# Fitting a helical minibinder to a hemerythrin-like protein

A phenylalanine sits near the middle of a largely helical surface, with charged side chains around it. It belongs to our target, a hemerythrin-like metal-binding protein from Desulfovibrionaceae.

Target sequence: MEGKQTLWKQKYLLEIDEIDEQHKGFFDLCMKQALLCDRARKGEAISVRNIIKAIFALRNYAFYHFHTEEGLIVKYRYPGVYGHLRKHDLFLQKLMEFSEELEGYIAHQDTEASESFLDLADRISAYATTWWGEHIVEVDKQYAQHIRSCKGRPSGGECS

Starting binder, 64 residues long: NEIFEAIVRKFERYIEFLKFQLSILKELAARDGDDDDDDEDIEELEELIEVMEMMLEAFRERFR

Here is the predicted structure of the unmutated complex.
Amino acid sequence: MEGKQTLWKQKYLLEIDEIDEQHKGFFDLCMKQALLCDRARKGEAISVRNIIKAIFALRNYAFYHFHTEEGLIVKYRYPGVYGHLRKHDLFLQKLMEFSEELEGYIAHQDTEASESFLDLADRISAYATTWWGEHIVEVDKQYAQHIRSCKGRPSGGECS
Amino acid sequence: NEIFEAIVRKFERYIEFLKFQLSILKELAARDGDDDDDDEDIEELEELIEVMEMMLEAFRERFR
Repeated sequence: MEGKQTLWKQKYLLEIDEIDEQHKGFFDLCMKQALLCDRARKGEAISVRNIIKAIFALRNYAFYHFHTEEGLIVKYRYPGVYGHLRKHDLFLQKLMEFSEELEGYIAHQDTEASESFLDLADRISAYATTWWGEHIVEVDKQYAQHIRSCKGRPSGGECS
Repeated sequence: NEIFEAIVRKFERYIEFLKFQLSILKELAARDGDDDDDDEDIEELEELIEVMEMMLEAFRERFR
């Protein structure tokens, strides 16, 4: 029996349990979408609807996660909070651009997944996987470091 | 303030995403014919949009 494949990497660990679980969950959704596309290319009857629902789940999960994360960094008065919110907004804007491109395919395609539709779906999962990996390592670690420094203070772990 | 406005913009963008999702699901349902699963998905999304719009309005009123 094969072990579960994941896009999660140990270097993404922030040591903030709720955030780490959500990051793992997001990579799981990226993998699930990529596997649906792979199965469709191998000839399984995977509908456009099922792939679109997987893409929507990915986008909705991103909002859920960003909302949790932003609440946390506001709570701990992270000085880079505005820049962090802006990066999340730009990611969601990019996903909207992909969604508009997706609609163009749906409007001119049958209900079965075409190769060009599958190519778009793969670009979405690849973009999301890459962006999240880089965002965690290059950006999220900064607020995680800030939160750790706050927890060493007499004020009970908030930097108010 | 800037943080408040950024949070409001994020909620507005999310509601925009949900409305786009709804339009796509309705288009797909029209092509597949009537399906009870499609109707439930659409109804759930319509309810979520209403809840999110109500939450955003309440949030704005609280911090006006």

All structures and binding outcomes here come from computation, and none from measurement. That central phenylalanine is the target's F63, and the binder faces it mainly with its first helix. Replacements are always in the binder, and each design is compared with the baseline, the best design up to that point.

## The I106 end of the site

What happens with R31I, late in the first helix? Predicted affinity stays about the same. The arginine touches target I106 and hydrogen-bonds to the backbone of I106 and Q109, while isoleucine only rests against Q109. Those hydrogen bonds seem dispensable, and R31 stays.

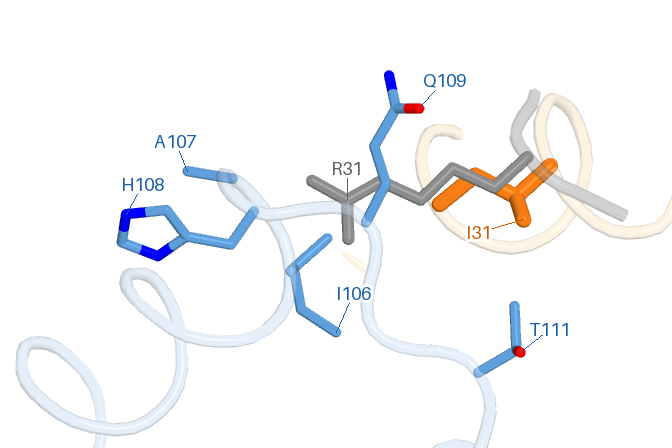
R31I near target I106 and Q109, with the old side chain gray, the new one orange and target residues blue. Here and below, any dashes link polar atoms that lie close in one sampled model; only those that persist from model to model count as bonds in the text.

How does the smaller side chain of I24A fare? It leaves predicted affinity level. Isoleucine spans target F56, E103 and I106, whereas alanine reaches only F56. The contacts do not explain why this costs so little, and the baseline keeps I24.

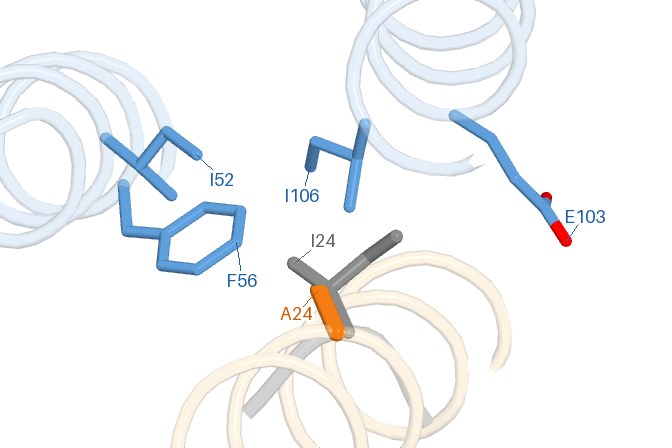
I24A with target I52, F56, E103 and I106.

What about Y14K, E27Y and L28I together, all in the first helix? Again, predicted affinity hardly moves. K14 keeps the tyrosine's contact with target F63 but loses N60. Y27 removes a negative charge near target E103 and lies against I106 and A107, while I28 still meets R49. Gains and losses may cancel, and none of the three is kept.

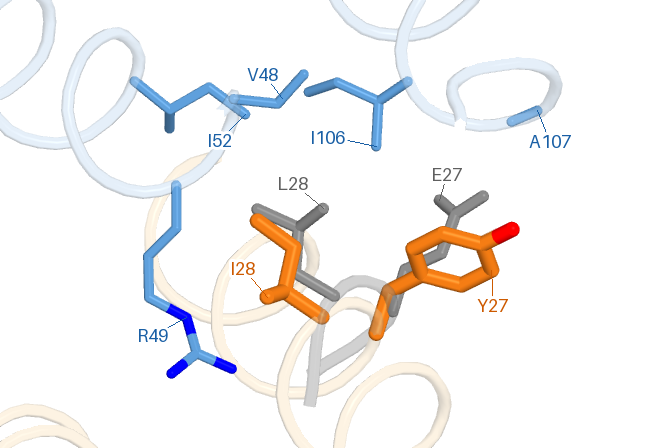
L28I and E27Y with target R49, I106 and A107.

Does D38L, in the second helix, make a difference? Predicted affinity is essentially unchanged. The aspartate's salt bridge to target R49 disappears, and leucine merely grazes Q109. Exposed ion pairs compete with water, which may make this one cheap to lose. D38 remains.

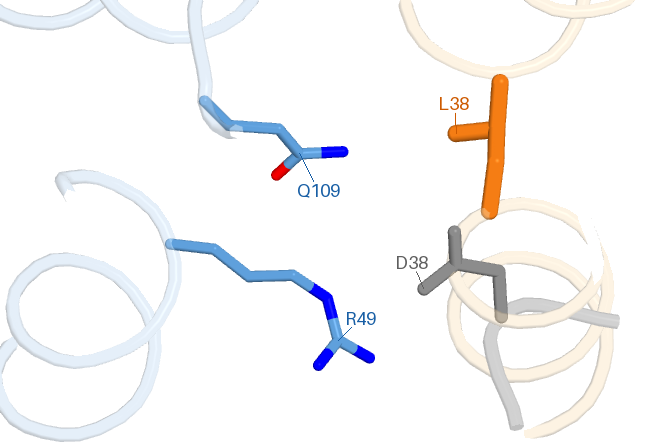
D38L with target R49 and Q109.

## Around F56 and I106

What does Q21M do midway along the first helix? Predicted affinity rises. Glutamine touches target F56, and methionine touches both F56 and N60, plausibly because a flexible nonpolar chain settles well beside the ring. Binder residues 27 and 28 also gain contact with I106, so the benefit may be spread out. This becomes the baseline.

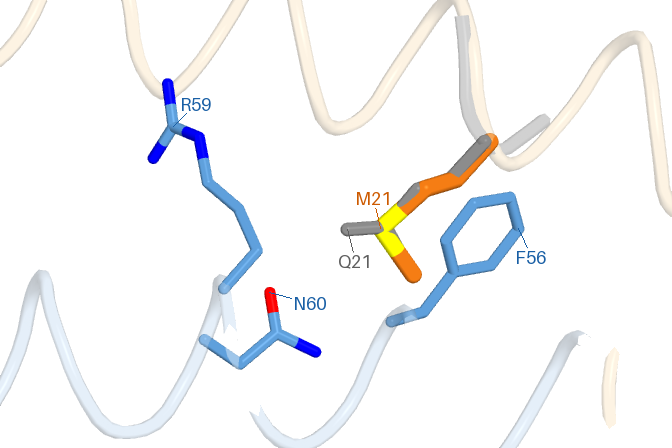
Q21M with target F56, R59 and N60.

And E27Y on its own? No real shift in predicted affinity follows. Glutamate already touches target I106 in this baseline, and tyrosine does the same, so the ring finds no new partner. E27 stays.

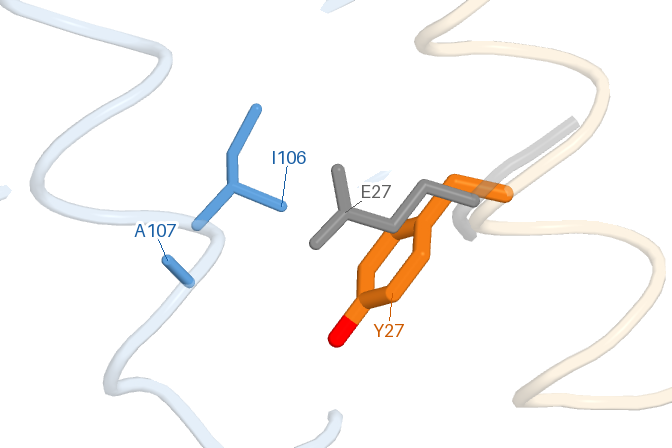
E27Y with target I106 and A107.

How is L25D received, one turn beyond residue 21? Predicted affinity falls. Leucine only brushes target R49 and K53, but aspartate holds no lasting contact, even with those positive charges nearby. A short, charged group probably suits the neighborhood of F56 less than a larger, mostly nonpolar one. The baseline keeps L25.

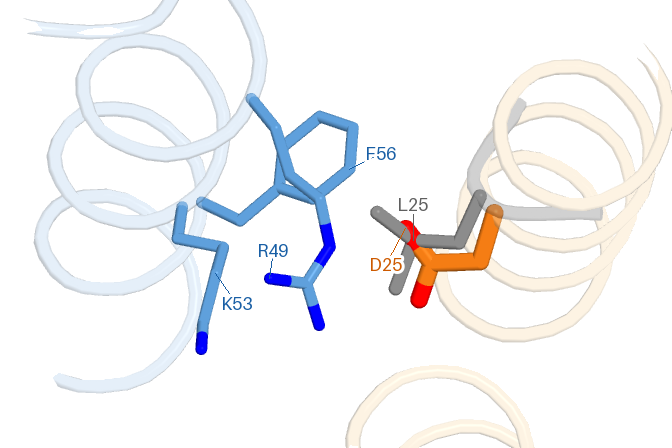
L25D with target R49, K53 and F56.

## Around F63 and along the binder's helices

Does K10R, one positive residue for another in the first helix, change anything? It raises predicted affinity. Lysine lies against target F63 and pairs with E70. Arginine keeps both, adds a salt bridge to D89 and touches L92. Its broad guanidinium group can engage two carboxylates at once, which likely explains the gain. R10 joins the baseline.

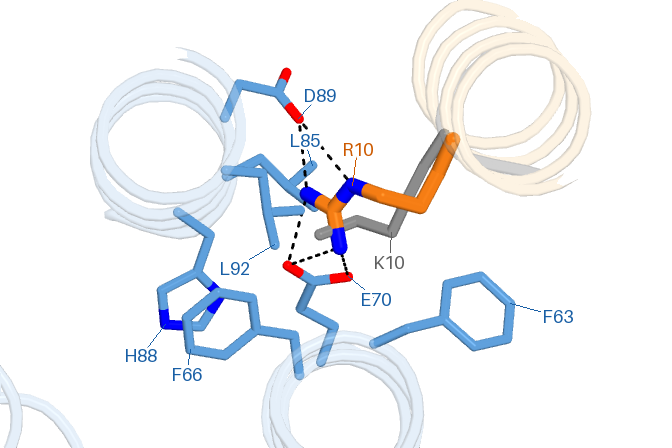
K10R among target F63, E70, D89 and L92.

What comes of M54A in the second helix? Predicted affinity holds steady. Neither side chain keeps in touch with the target, so there is little at the interface to gain or lose. M54 is retained.

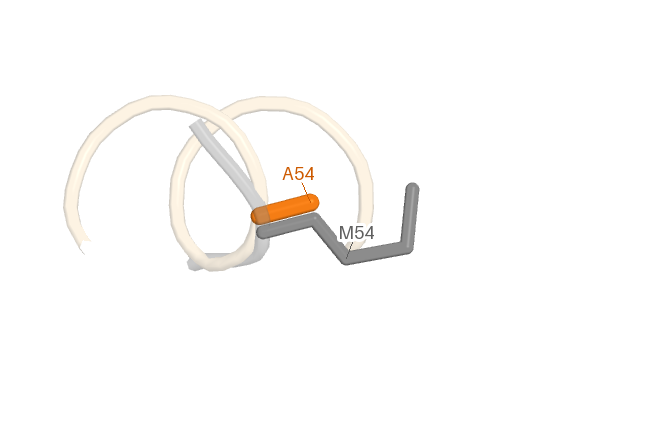
M54A, with no target residue close enough to be drawn.

What if Y14E, M21Q and L25Y are made together along the first helix? The combination brings a rise in predicted affinity. E14 gives up the tyrosine's hydrogen bond and contact with target N60, but still touches F63 and forms a salt bridge with R59. The restored Q21 stays against F56 and now hydrogen-bonds to N60. Y25 rests on K53 and F56, where leucine had a backbone hydrogen bond to R49.

Glutamine may be taking over the polar partner that residue 14 releases, although no single replacement can be credited. All three enter the baseline.

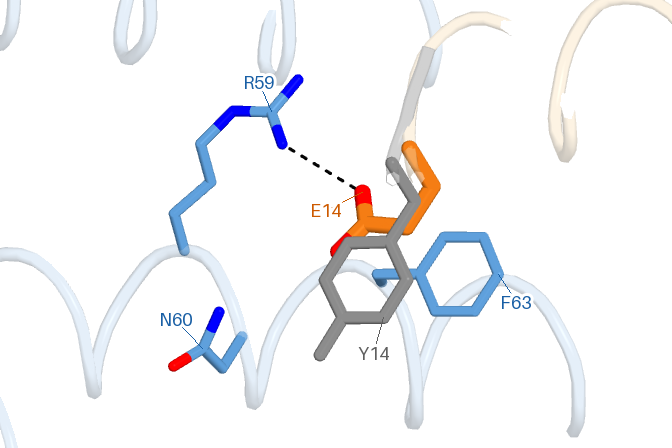
Y14E with target R59, N60 and F63.

## The flanks of the site

What does reversing a charge with E2R do at the start of the first helix? Predicted affinity is much as before. Both long side chains lean on target Y82, suggesting that the sign of the charge matters little here. E2 stays.

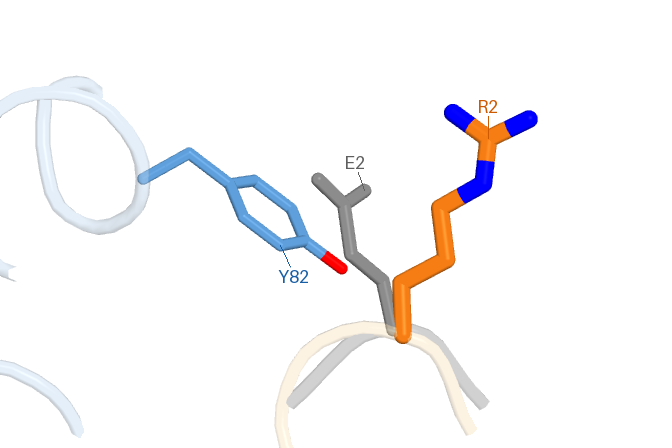
E2R with target Y82.

Suppose E2R comes with F11Y and, in the second helix, L48Q? The set has no clear effect on predicted affinity. R2 again meets target Y82, and residue 48 is out of contact in either form. Y11 remains against F63 and trades close contact with H67 for a hydrogen bond to it. The baseline is unchanged.

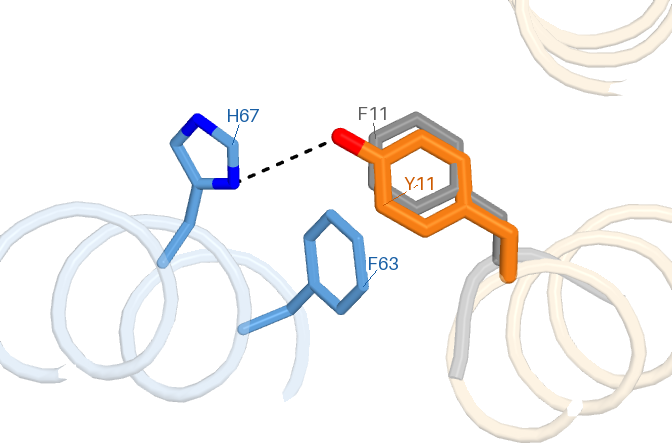
F11Y with target F63 and H67.

How about another charge reversal, E27R? Predicted affinity neither rises nor falls appreciably. Arginine turns a like-charge encounter with target E103 into a salt bridge, but loses the contact with I106. The two effects may offset each other, and E27 is kept.

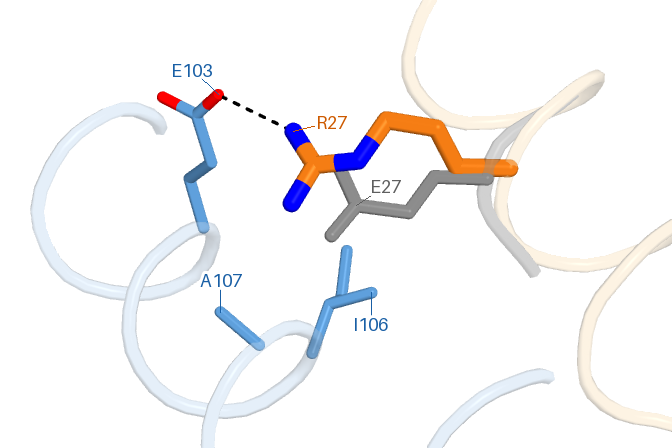
E27R with target E103, I106 and A107.

What does F11Y do alone? It gives about the same predicted affinity. The ring still meets target F63, and the hydrogen bond to H67 appears again. A hydroxyl must shed water to make such a bond, which could leave little net benefit. F11 stays.

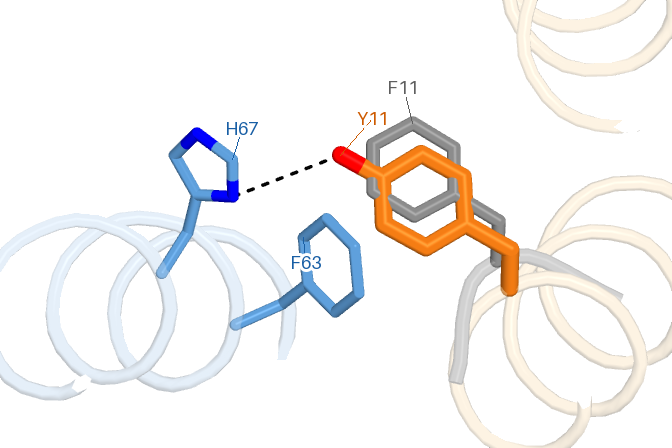
F11Y as a lone replacement, with target F63 and H67.

What follows from A6E, a turn before R10? Predicted affinity shows little response. Alanine only skims target L85, while glutamate brings a negative charge near D89. The neighboring binder arginines, R10 and R13, may soften the repulsion. A6 remains.

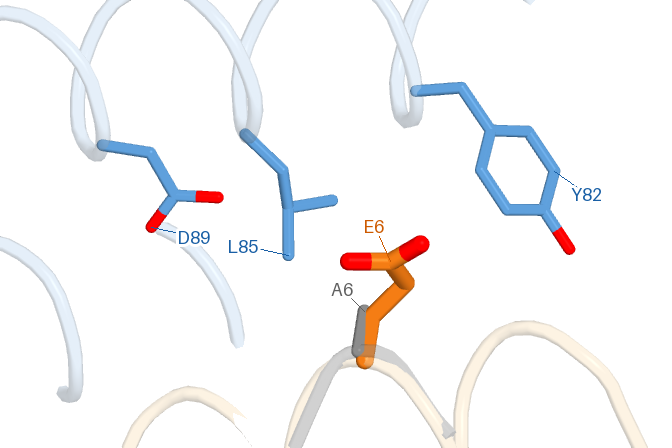
A6E with target Y82, L85 and D89.

## The face of F56

How does Q21I compare with the baseline? Here predicted affinity falls. Isoleucine still touches target F56 but cannot hydrogen-bond to N60, and binder F20 loses its own contact with F56. Since methionine does well here in an earlier baseline, nonpolar character alone is an unlikely cause. The shorter, branched shape may fit poorly, and the lost bond may matter more with Y14 gone. Q21 is kept.

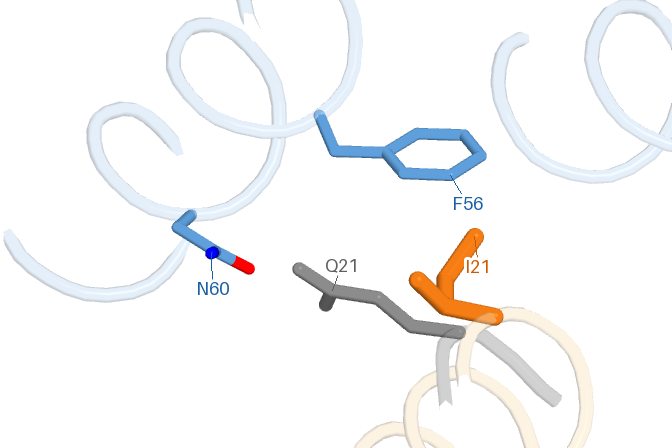
Q21I with target F56 and N60.

What about F11Y, I24V and L48Q as a set? Predicted affinity stays roughly level. Y11 repeats its contact with target F63 and its bond to H67, and Q48 remains off the interface. V24 keeps F56 and E103 but no longer reaches I106, echoing the tolerance for alanine here. None is carried forward.

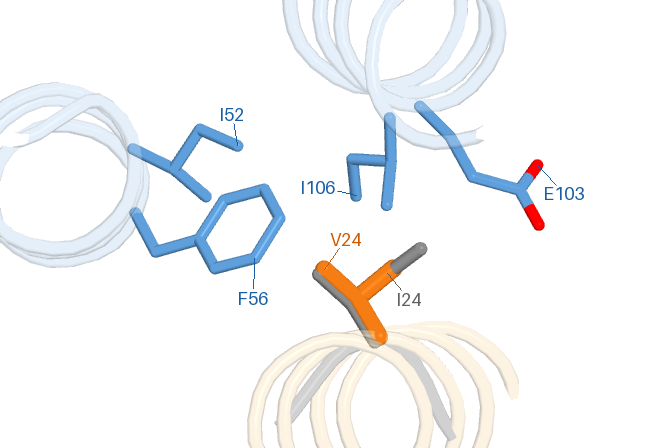
I24V with target F56, E103 and I106.

## The whole interface

The best design carries K10R, Y14E and L25Y, with residue 21 back at its original glutamine. Its predicted affinity is far above that of the starting binder, and its interface is modelled with confidence.

Final binder: NEIFEAIVRRFEREIEFLKFQLSIYKELAARDGDDDDDDEDIEELEELIEVMEMMLEAFRERFR

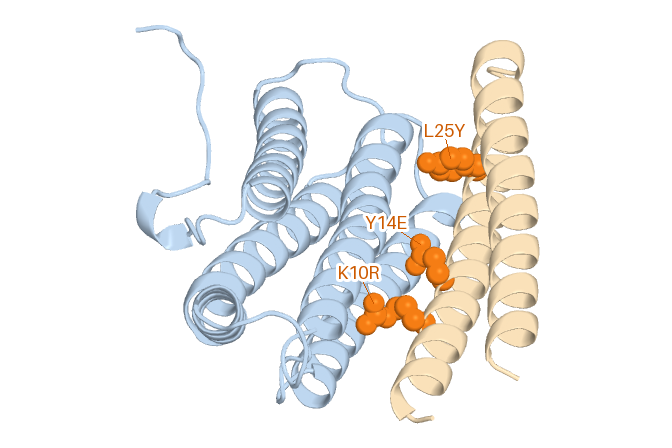
The final complex, with the target pale blue, the binder pale orange and side chains that differ from the start as orange spheres.

The predictions favor a helix that covers the target's two phenylalanines and pairs with the polar groups around them. Beside target F63, they favor arginine at binder position 10, bridging E70 and D89, and accept either phenylalanine or tyrosine at 11. Around target F56, they favor a long, unbranched side chain at 21 and a bulky, mostly nonpolar one at 25. The best combination has E14 paired with target R59, Q21 bonded to N60, and Y25 against K53 and F56.

Binder F17 and F20 cover target F56 and M96, and R13 pairs with D89, but these are never replaced, so their importance is inferred from contacts alone. Positions 2, 6, 24, 27, 31, 38, 48 and 54 tolerate the replacements tried. The predictions argue against aspartate at 25 and isoleucine at 21, and against assuming that every added salt bridge or hydrogen bond will help.